User: The target is a HEPN domain-containing protein from Persephonella.

Target sequence: MREDLITLAERELNEVATLLNESFCDDGLVFHHLRNGVLYLLKALAEEYNLDYEGIESISDLVALIERKTTVKFPEYMQSIIDLEDIMVPDDCTTSICYDPEMYGDILDAVENLKEFVEKEIESL

Starting nanobody, numbered sequentially along the chain: QVQLQESGGGLVQPGGSLRLSCAASGSIFIFQTFGWYRQPPGKQREWVATISSKGRTDYADSVKGRFAISRDNAKNTVYLQMNDLKPEDTAVYYCNAELLFLESWGQGTQVTVSS

Predicted starting complex, target first:
Amino acid sequence: MREDLITLAERELNEVATLLNESFCDDGLVFHHLRNGVLYLLKALAEEYNLDYEGIESISDLVALIERKTTVKFPEYMQSIIDLEDIMVPDDCTTSICYDPEMYGDILDAVENLKEFVEKEIESL
Amino acid sequence: QVQLQESGGGLVQPGGSLRLSCAASGSIFIFQTFGWYRQPPGKQREWVATISSKGRTDYADSVKGRFAISRDNAKNTVYLQMNDLKPEDTAVYYCNAELLFLESWGQGTQVTVSS
Repeated sequence: MREDLITLAERELNEVATLLNESFCDDGLVFHHLRNGVLYLLKALAEEYNLDYEGIESISDLVALIERKTTVKFPEYMQSIIDLEDIMVPDDCTTSICYDPEMYGDILDAVENLKEFVEKEIESL
Repeated sequence: QVQLQESGGGLVQPGGSLRLSCAASGSIFIFQTFGWYRQPPGKQREWVATISSKGRTDYADSVKGRFAISRDNAKNTVYLQMNDLKPEDTAVYYCNAELLFLESWGQGTQVTVSS
């Protein structure tokens, strides 16, 4: 069964919306799914360019790979997504994370913009 | 999951004003981007205005300077203030909410501008 990376990204990002609708605080699940959604979007773009992304599990490294190997230039909002990647949930069940709407509103907008950007780039190929 | 209910439509004379409201359910309101769309009689639905989660607004050229979109996060409500209404503004107005891949639409409210 072939699985579309865009479909996987949609599943992760839908889970973000579902979890936020239940609570603005958790043990890092919203952040986890948000990061995975972004990774799947970037891998979908890399795959359409036939890039080898095997073993790359970092948003910043995928962005660098794509920009180095193609003519794609990500818009400035991509940096705010990259910067968020360095906010590590230290481990798990001992730390509660509360998702401040002022900060995370901008991040979610940037992820939506990235989704449209990736879809347009894939469509143009 | 997210339900949207528009209100405030009605019959108004040219040059008049109306304020549309869109009541949203759910705690994710503060993360959502909202938009107003309209469908004139016999035409396709068209975009009118958008307001982001942070309150950034954008408008279709045909309504700039006359319409204002706003949000009240405490009431989970989005508004469209429509001033200097023209017969061309006659349409069913729809509220739209988006977050990531989730999109919701209201049932619509009729606005009629007629002398």

All structures and binding outcomes here come from computer prediction, and none is an experimental measurement.

The first trial makes K54R in CDR2 and L100F in CDR3. What happens?

Model: The nanobody is predicted to bind more tightly. The starting design has no reliable placement on the target. Now its Arg54 forms a salt bridge with target Asp106 and rests against Asp109. Binder Phe100 nestles among the target's helical Leu13, Val16, Leu108 and Val111, and hydrogen bonds through its backbone to Glu112. An aromatic ring plausibly suits that greasy patch, though either change could be responsible. This becomes the parent sequence.

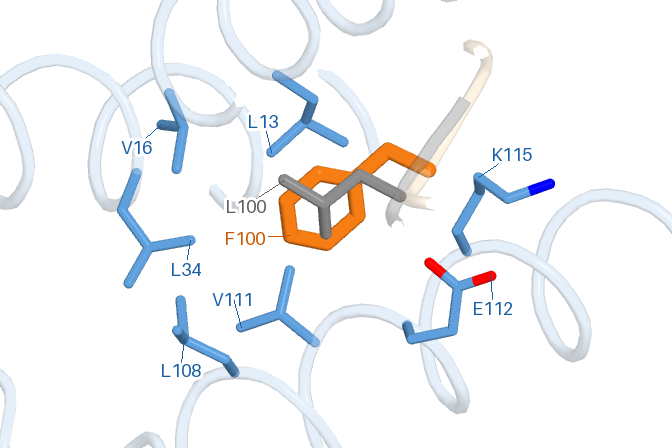
L100F among target Leu13, Val16, Leu108 and Val111, with the old side chain gray, the new one orange and target residues blue. These views use one predicted model apiece and draw its polar contacts as dashes; the text counts only contacts that most of the models share.

User: What about S27Y and I28Y in CDR1?

Model: The predicted effect is negative, so the parent sequence stays. Binder Ser27 hydrogen bonds to the backbone of target Leu20 and Asn21, and Ile28 lies against the same residues. With tyrosines, the binding mode becomes uncertain, perhaps because the rings crowd this close approach.

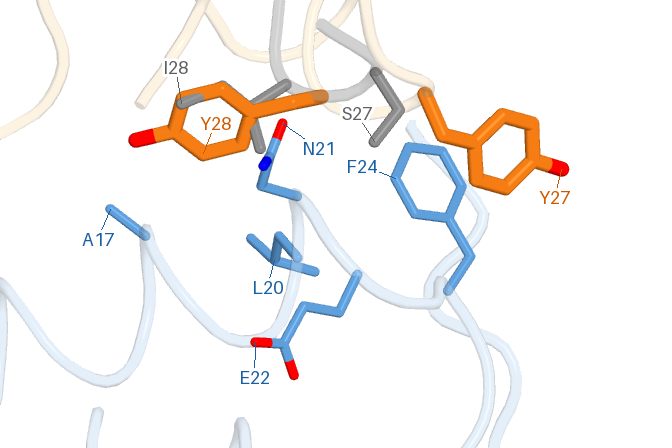
S27Y and I28Y near target Leu20, Asn21 and Phe24.

User: And F31G in CDR1 with F101R in CDR3?

Model: They are expected to reduce affinity sharply and are dropped. Binder Phe31 covers target Leu20, Phe24, Pro101 and Leu108, while binder Phe101 lies along Glu10, Leu13 and Lys115. The variant finds no convincing fit, probably because glycine leaves a hydrophobic surface bare and arginine brings positive charge toward Lys115.

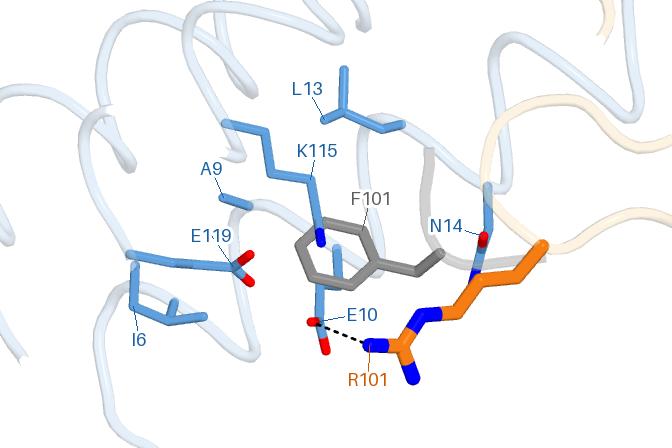
F101R beside target Glu10, Leu13 and Lys115.

User: How do I28L and F100I fare?

Model: They are predicted to destabilize the complex greatly and are not kept. Binder Ile28's contacts with target Leu20 and Asn21 can no longer be placed, nor can Phe100's around Leu13 and Val111. Both replacements are hydrophobic, which suggests that shape matters too: isoleucine is smaller than phenylalanine and branches near the backbone.

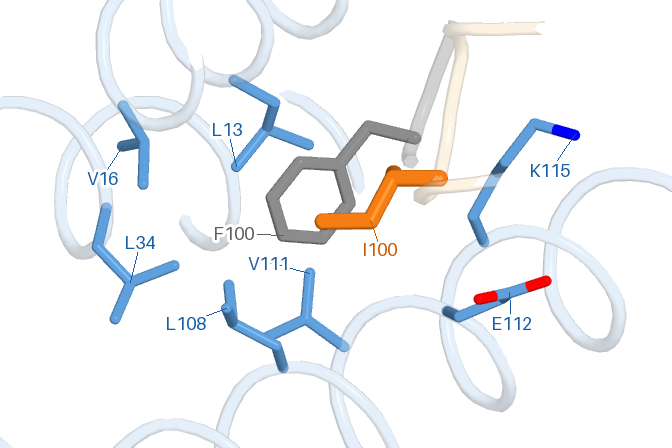
F100I among target Leu13, Val16, Leu108 and Val111.

User: What do R56N in CDR2 and L102F in CDR3 do?

Model: Together they are predicted to be harmless but no help, so the parent sequence stands. The binder loses Arg56's salt bridge to target Asp109 and Arg54's contact there. Where its Leu102 rests on target Asn14, Phe102 makes a backbone hydrogen bond and reaches Ala17, while binder Phe100 gains target Leu34. Gains and losses may cancel.

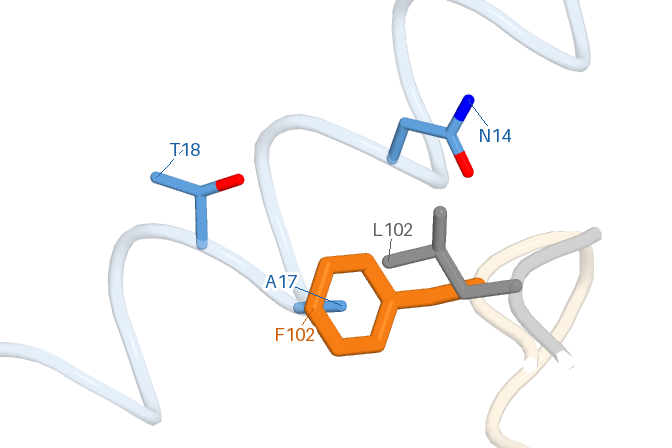
L102F near target Asn14, Ala17 and Thr18.

User: What if CDR3 takes F100Y and F101W?

Model: The variant is predicted to bind far more weakly and is set aside. The parent's phenylalanines flank target Leu13, but the new rings have no dependable position. Tyrosine may push a hydroxyl into the nonpolar patch, or tryptophan may be too large; this trial cannot say which.

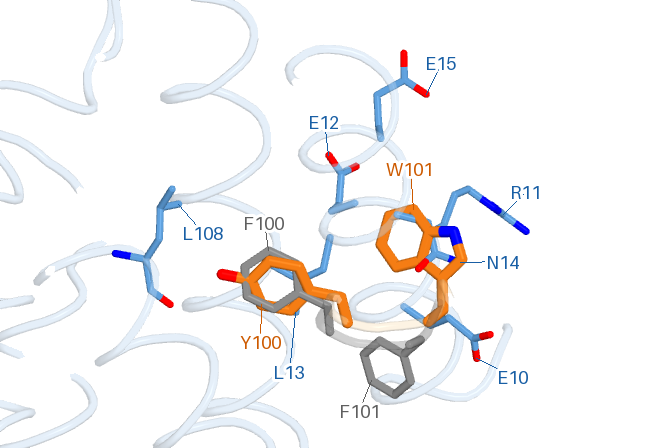
F100Y and F101W, overlaid on the parent's pose, near target Glu10, Leu13 and Asn14.

User: Next are F100N and L102Q.

Model: The predicted effect is strongly negative, and neither is kept. Polar amides replace the binder's ring in the Leu13 patch and its leucine against target Asn14, and no clear docking emerges. Asparagine is probably too small and polar for that patch.

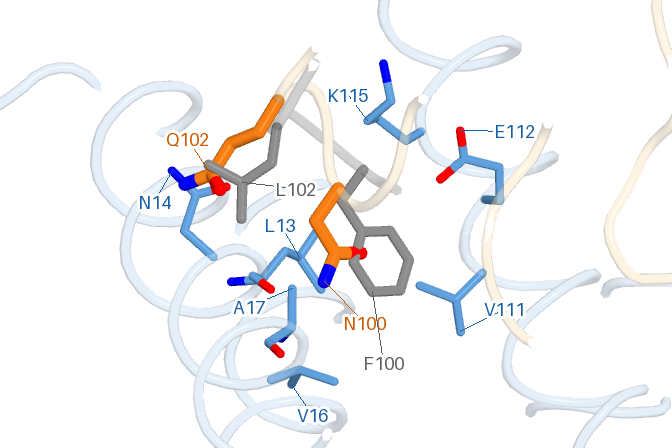
F100N and L102Q, overlaid on the parent's pose, near target Leu13, Asn14 and Val16.

User: What about S27W, I28L, R54K and F101R together?

Model: This set is predicted to be very harmful and is discarded. It disturbs the binder's contacts at target Leu20 and Asn21, its salt bridge to Asp106 and its ring on Leu13. The placement becomes doubtful, and no single change can be blamed.

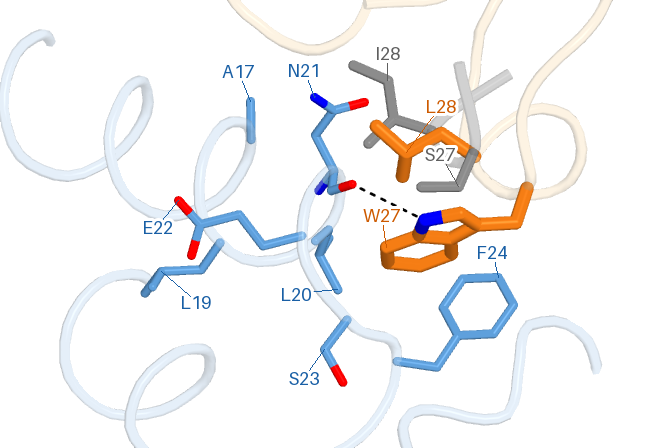
S27W and I28L near target Leu20, Asn21 and Phe24.

User: And R54K with F100V?

Model: They are expected to reduce affinity greatly, leaving the parent sequence in place. Like the starting design, the variant has no settled orientation. Lysine keeps the charge but may not pair with target Asp106 as arginine's broad tip does, and valine probably underfills the space between target Leu13 and Val111.

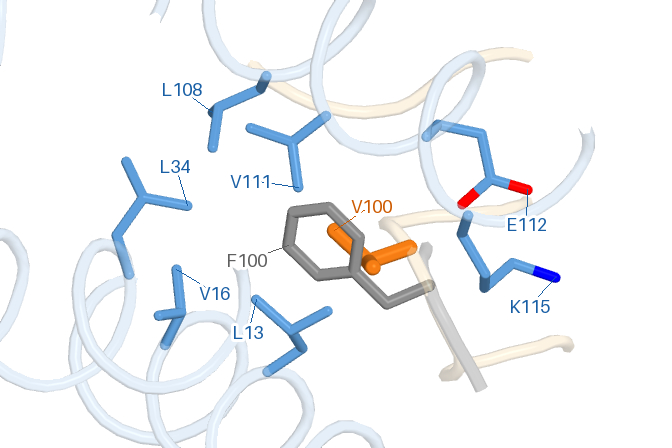
F100V among target Leu13, Val16, Leu108 and Val111.

User: How about F31L and R54E, plus L99V and L102M in CDR3?

Model: The nanobody is predicted to bind more weakly, so these are dropped. Its position is unresolved, but the chemistry offers suspects. Binder Glu54 would face the like charges of target Asp106 and Asp109, and Leu31 offers less surface to Phe24 and Pro101. The other changes alter the leucines touching target Ala17 and Asn14.

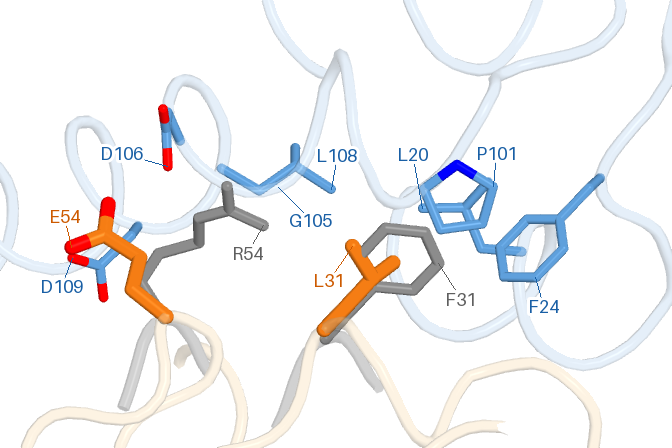
F31L and R54E near target Phe24, Pro101, Asp106 and Asp109.

User: What do S27N and F101W give?

Model: They are expected to enhance affinity. Like the serine, binder Asn27 hydrogen bonds with target Asn21 and touches Phe24; it now also presses against Asn21, but loses the bond to Leu20. Binder Trp101 keeps Phe101's contacts, reaches target Ala9, and adds hydrogen bonds to Glu119 and, through its backbone, Asn14. Tryptophan's larger ring and NH group seem to suit this partly polar site, which makes F100Y the likelier problem in their earlier pairing. Both changes enter the parent sequence.

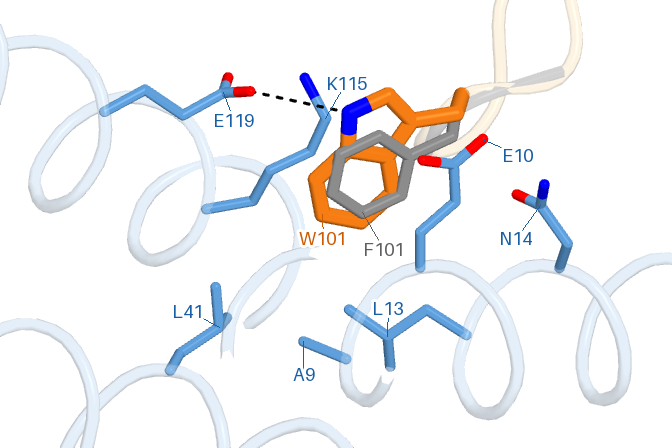
F101W beside target Ala9, Leu13, Asn14 and Glu119.

User: Now G26Y in CDR1, with R56K, F100Y and L102R?

Model: They are predicted to destabilize the complex severely and are not adopted. In the parent, Gly26 grazes target Asn21, Arg56 pairs with Asp109, Phe100 fills the Leu13 patch and Leu102 meets Asn14. The variant yields no trustworthy arrangement. Binder Tyr100 is again a suspect, though not isolated.

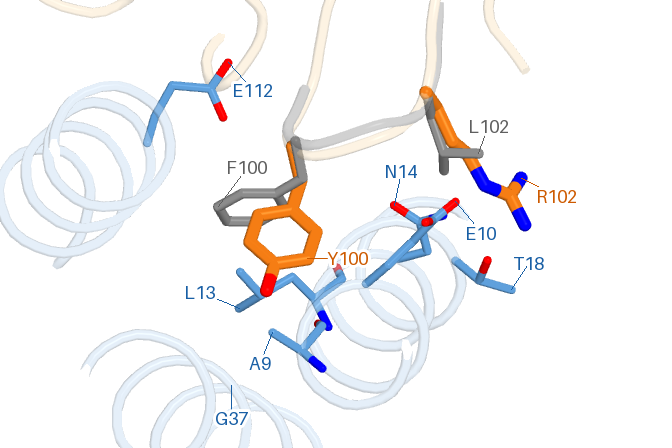
F100Y and L102R, overlaid on the parent's pose, near target Leu13, Asn14 and Glu112.

User: What happens with G26Q, I28N, I30P and F31Y, all in CDR1?

Model: The nanobody is predicted to bind much more tightly. Its Gln26 rests on target Asn21, which glycine only brushes. Asn28 keeps isoleucine's contacts and adds hydrogen bonds to target Asn21 and the Ala17 backbone. Pro30 takes over isoleucine's place against target Phe24 and Pro101, and may stiffen the loop. Binder Tyr31 preserves the ring's packing and bonds to the backbone of target Tyr99, while binder Asn27 shifts a backbone partner from Asn21 to Leu20.

Adding hydrogen bonds without giving up packing likely explains the gain, though the credit cannot be divided. This is the new parent sequence.

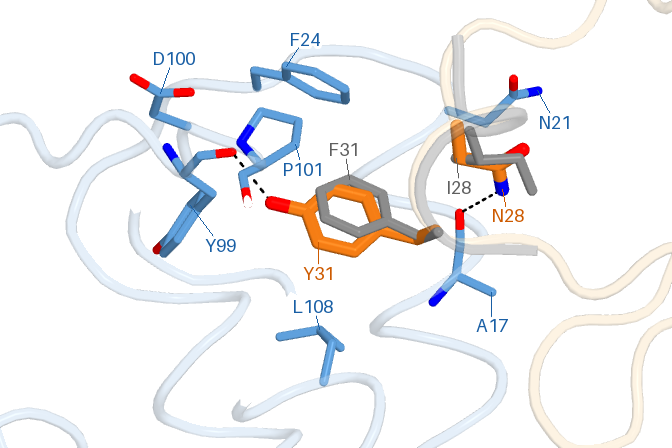
F31Y and I28N near target Ala17, Asn21, Phe24 and Tyr99.

User: And P30R with L99P?

Model: The predicted effect is strongly negative, so the parent sequence holds. Binder Pro30 sits against target Phe24 and Pro101, and Leu99 against Ala17; the variant has no well-defined footing. Arginine may suit those nonpolar rings poorly, and proline may distort CDR3 just before Phe100.

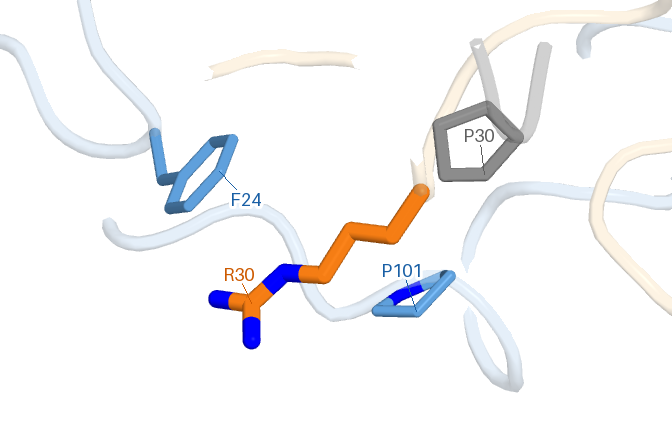
P30R beside target Phe24 and Pro101.

User: What about N27I, P30N and Y31W, with S52K in CDR2?

Model: They are predicted to be very harmful and are left behind. Binder Ile27 loses asparagine's hydrogen bonds to target Leu20 and Asn21, and Asn30 loses proline's contact with Phe24. Trp31 reaches target Asp100 and Tyr104 but gives up Phe24 and the Tyr99 hydrogen bond. Lys52 only skims the target, as the serine does. New hydrogen bonds appear elsewhere, including from binder Gln32 to target Asn21, but apparently cannot offset the loosening of CDR1.

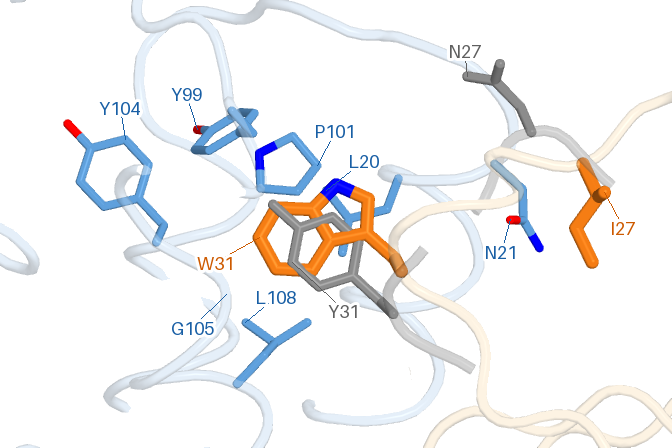
Y31W and N27I near target Leu20, Asn21, Tyr99 and Tyr104.

User: How do N27D and Y31V fare?

Model: The variant is predicted to bind far more weakly and is dropped. It cannot be placed with any certainty. Binder Asp27 lacks the amide that can donate a hydrogen bond to target Leu20's backbone, and Val31 is probably too short to span target Leu20, Phe24 and Pro101 as tyrosine does.

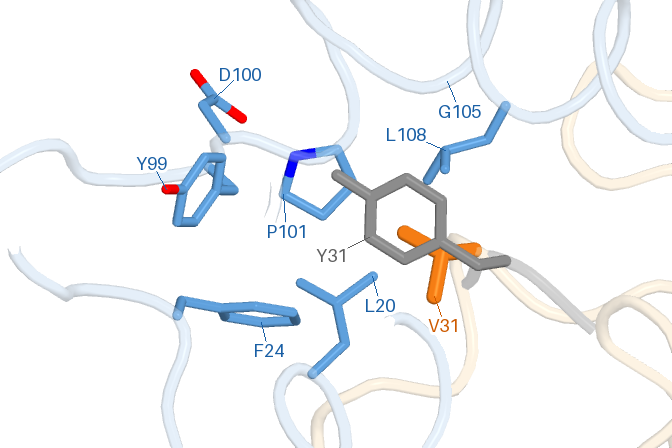
Y31V among target Leu20, Phe24, Tyr99 and Pro101.

User: And R56I with E98D in CDR3?

Model: They are expected to reduce affinity and are not kept. Binder Ile56 makes no lasting contact where arginine forms a salt bridge with target Asp109. Binder Glu98 hardly meets target Glu112 and Lys115, whereas Asp98 puts its negative charge close to Glu112. Repulsion may add to the lost bridge, whose removal alongside L102F makes little predicted difference.

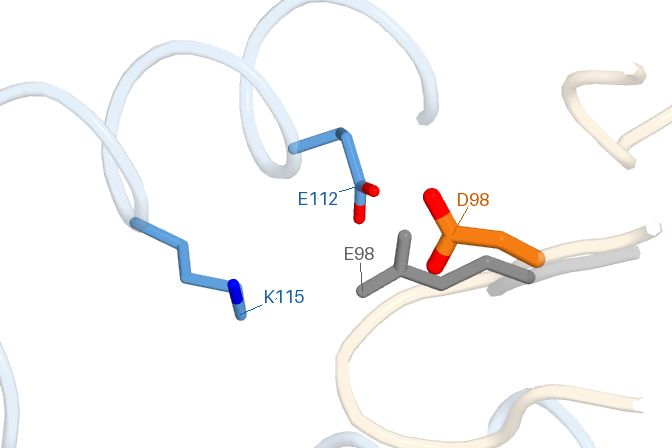
E98D near target Glu112 and Lys115.

User: Which design comes out best, and what does this target want?

Model: The best carries G26Q, S27N, I28N, I30P, F31Y, K54R, L100F and F101W. It is predicted to bind much more tightly than the start, with moderate confidence in the interface.

Its sequence: QVQLQESGGGLVQPGGSLRLSCAASQNNFPYQTFGWYRQPPGKQREWVATISSRGRTDYADSVKGRFAISRDNAKNTVYLQMNDLKPEDTAVYYCNAELFWLESWGQGTQVTVSS

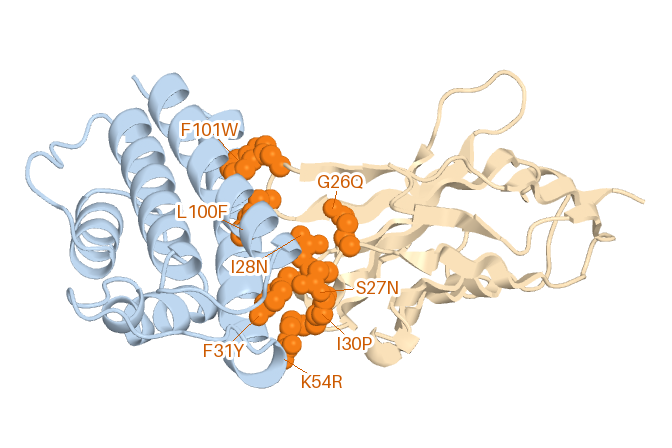
The final complex, with the target pale blue, the binder pale orange and side chains that differ from the start as orange spheres.

The predictions favor aromatic residues on the target's hydrophobic patches: binder Phe100 among Leu13, Val16, Leu108 and Val111; Trp101 along Leu13, bonding to Glu119; and Tyr31, beside Pro30, over target Phe24 and Pro101. Around target Leu20 and Asn21, they favor neutral amides at binder positions 26 to 28, where the asparagines bond to exposed backbone. Against the target's acidic Asp106 and Asp109, they favor binder Arg54 and, less decisively, Arg56.

They disfavor smaller or more polar replacements for binder Phe100, shrinking position 31, bulky rings at 27 and 28, arginine at 30 or 101, and acidic residues facing target Asp106 or Glu112. Because the changes come in groups, each preference is an inference from combinations.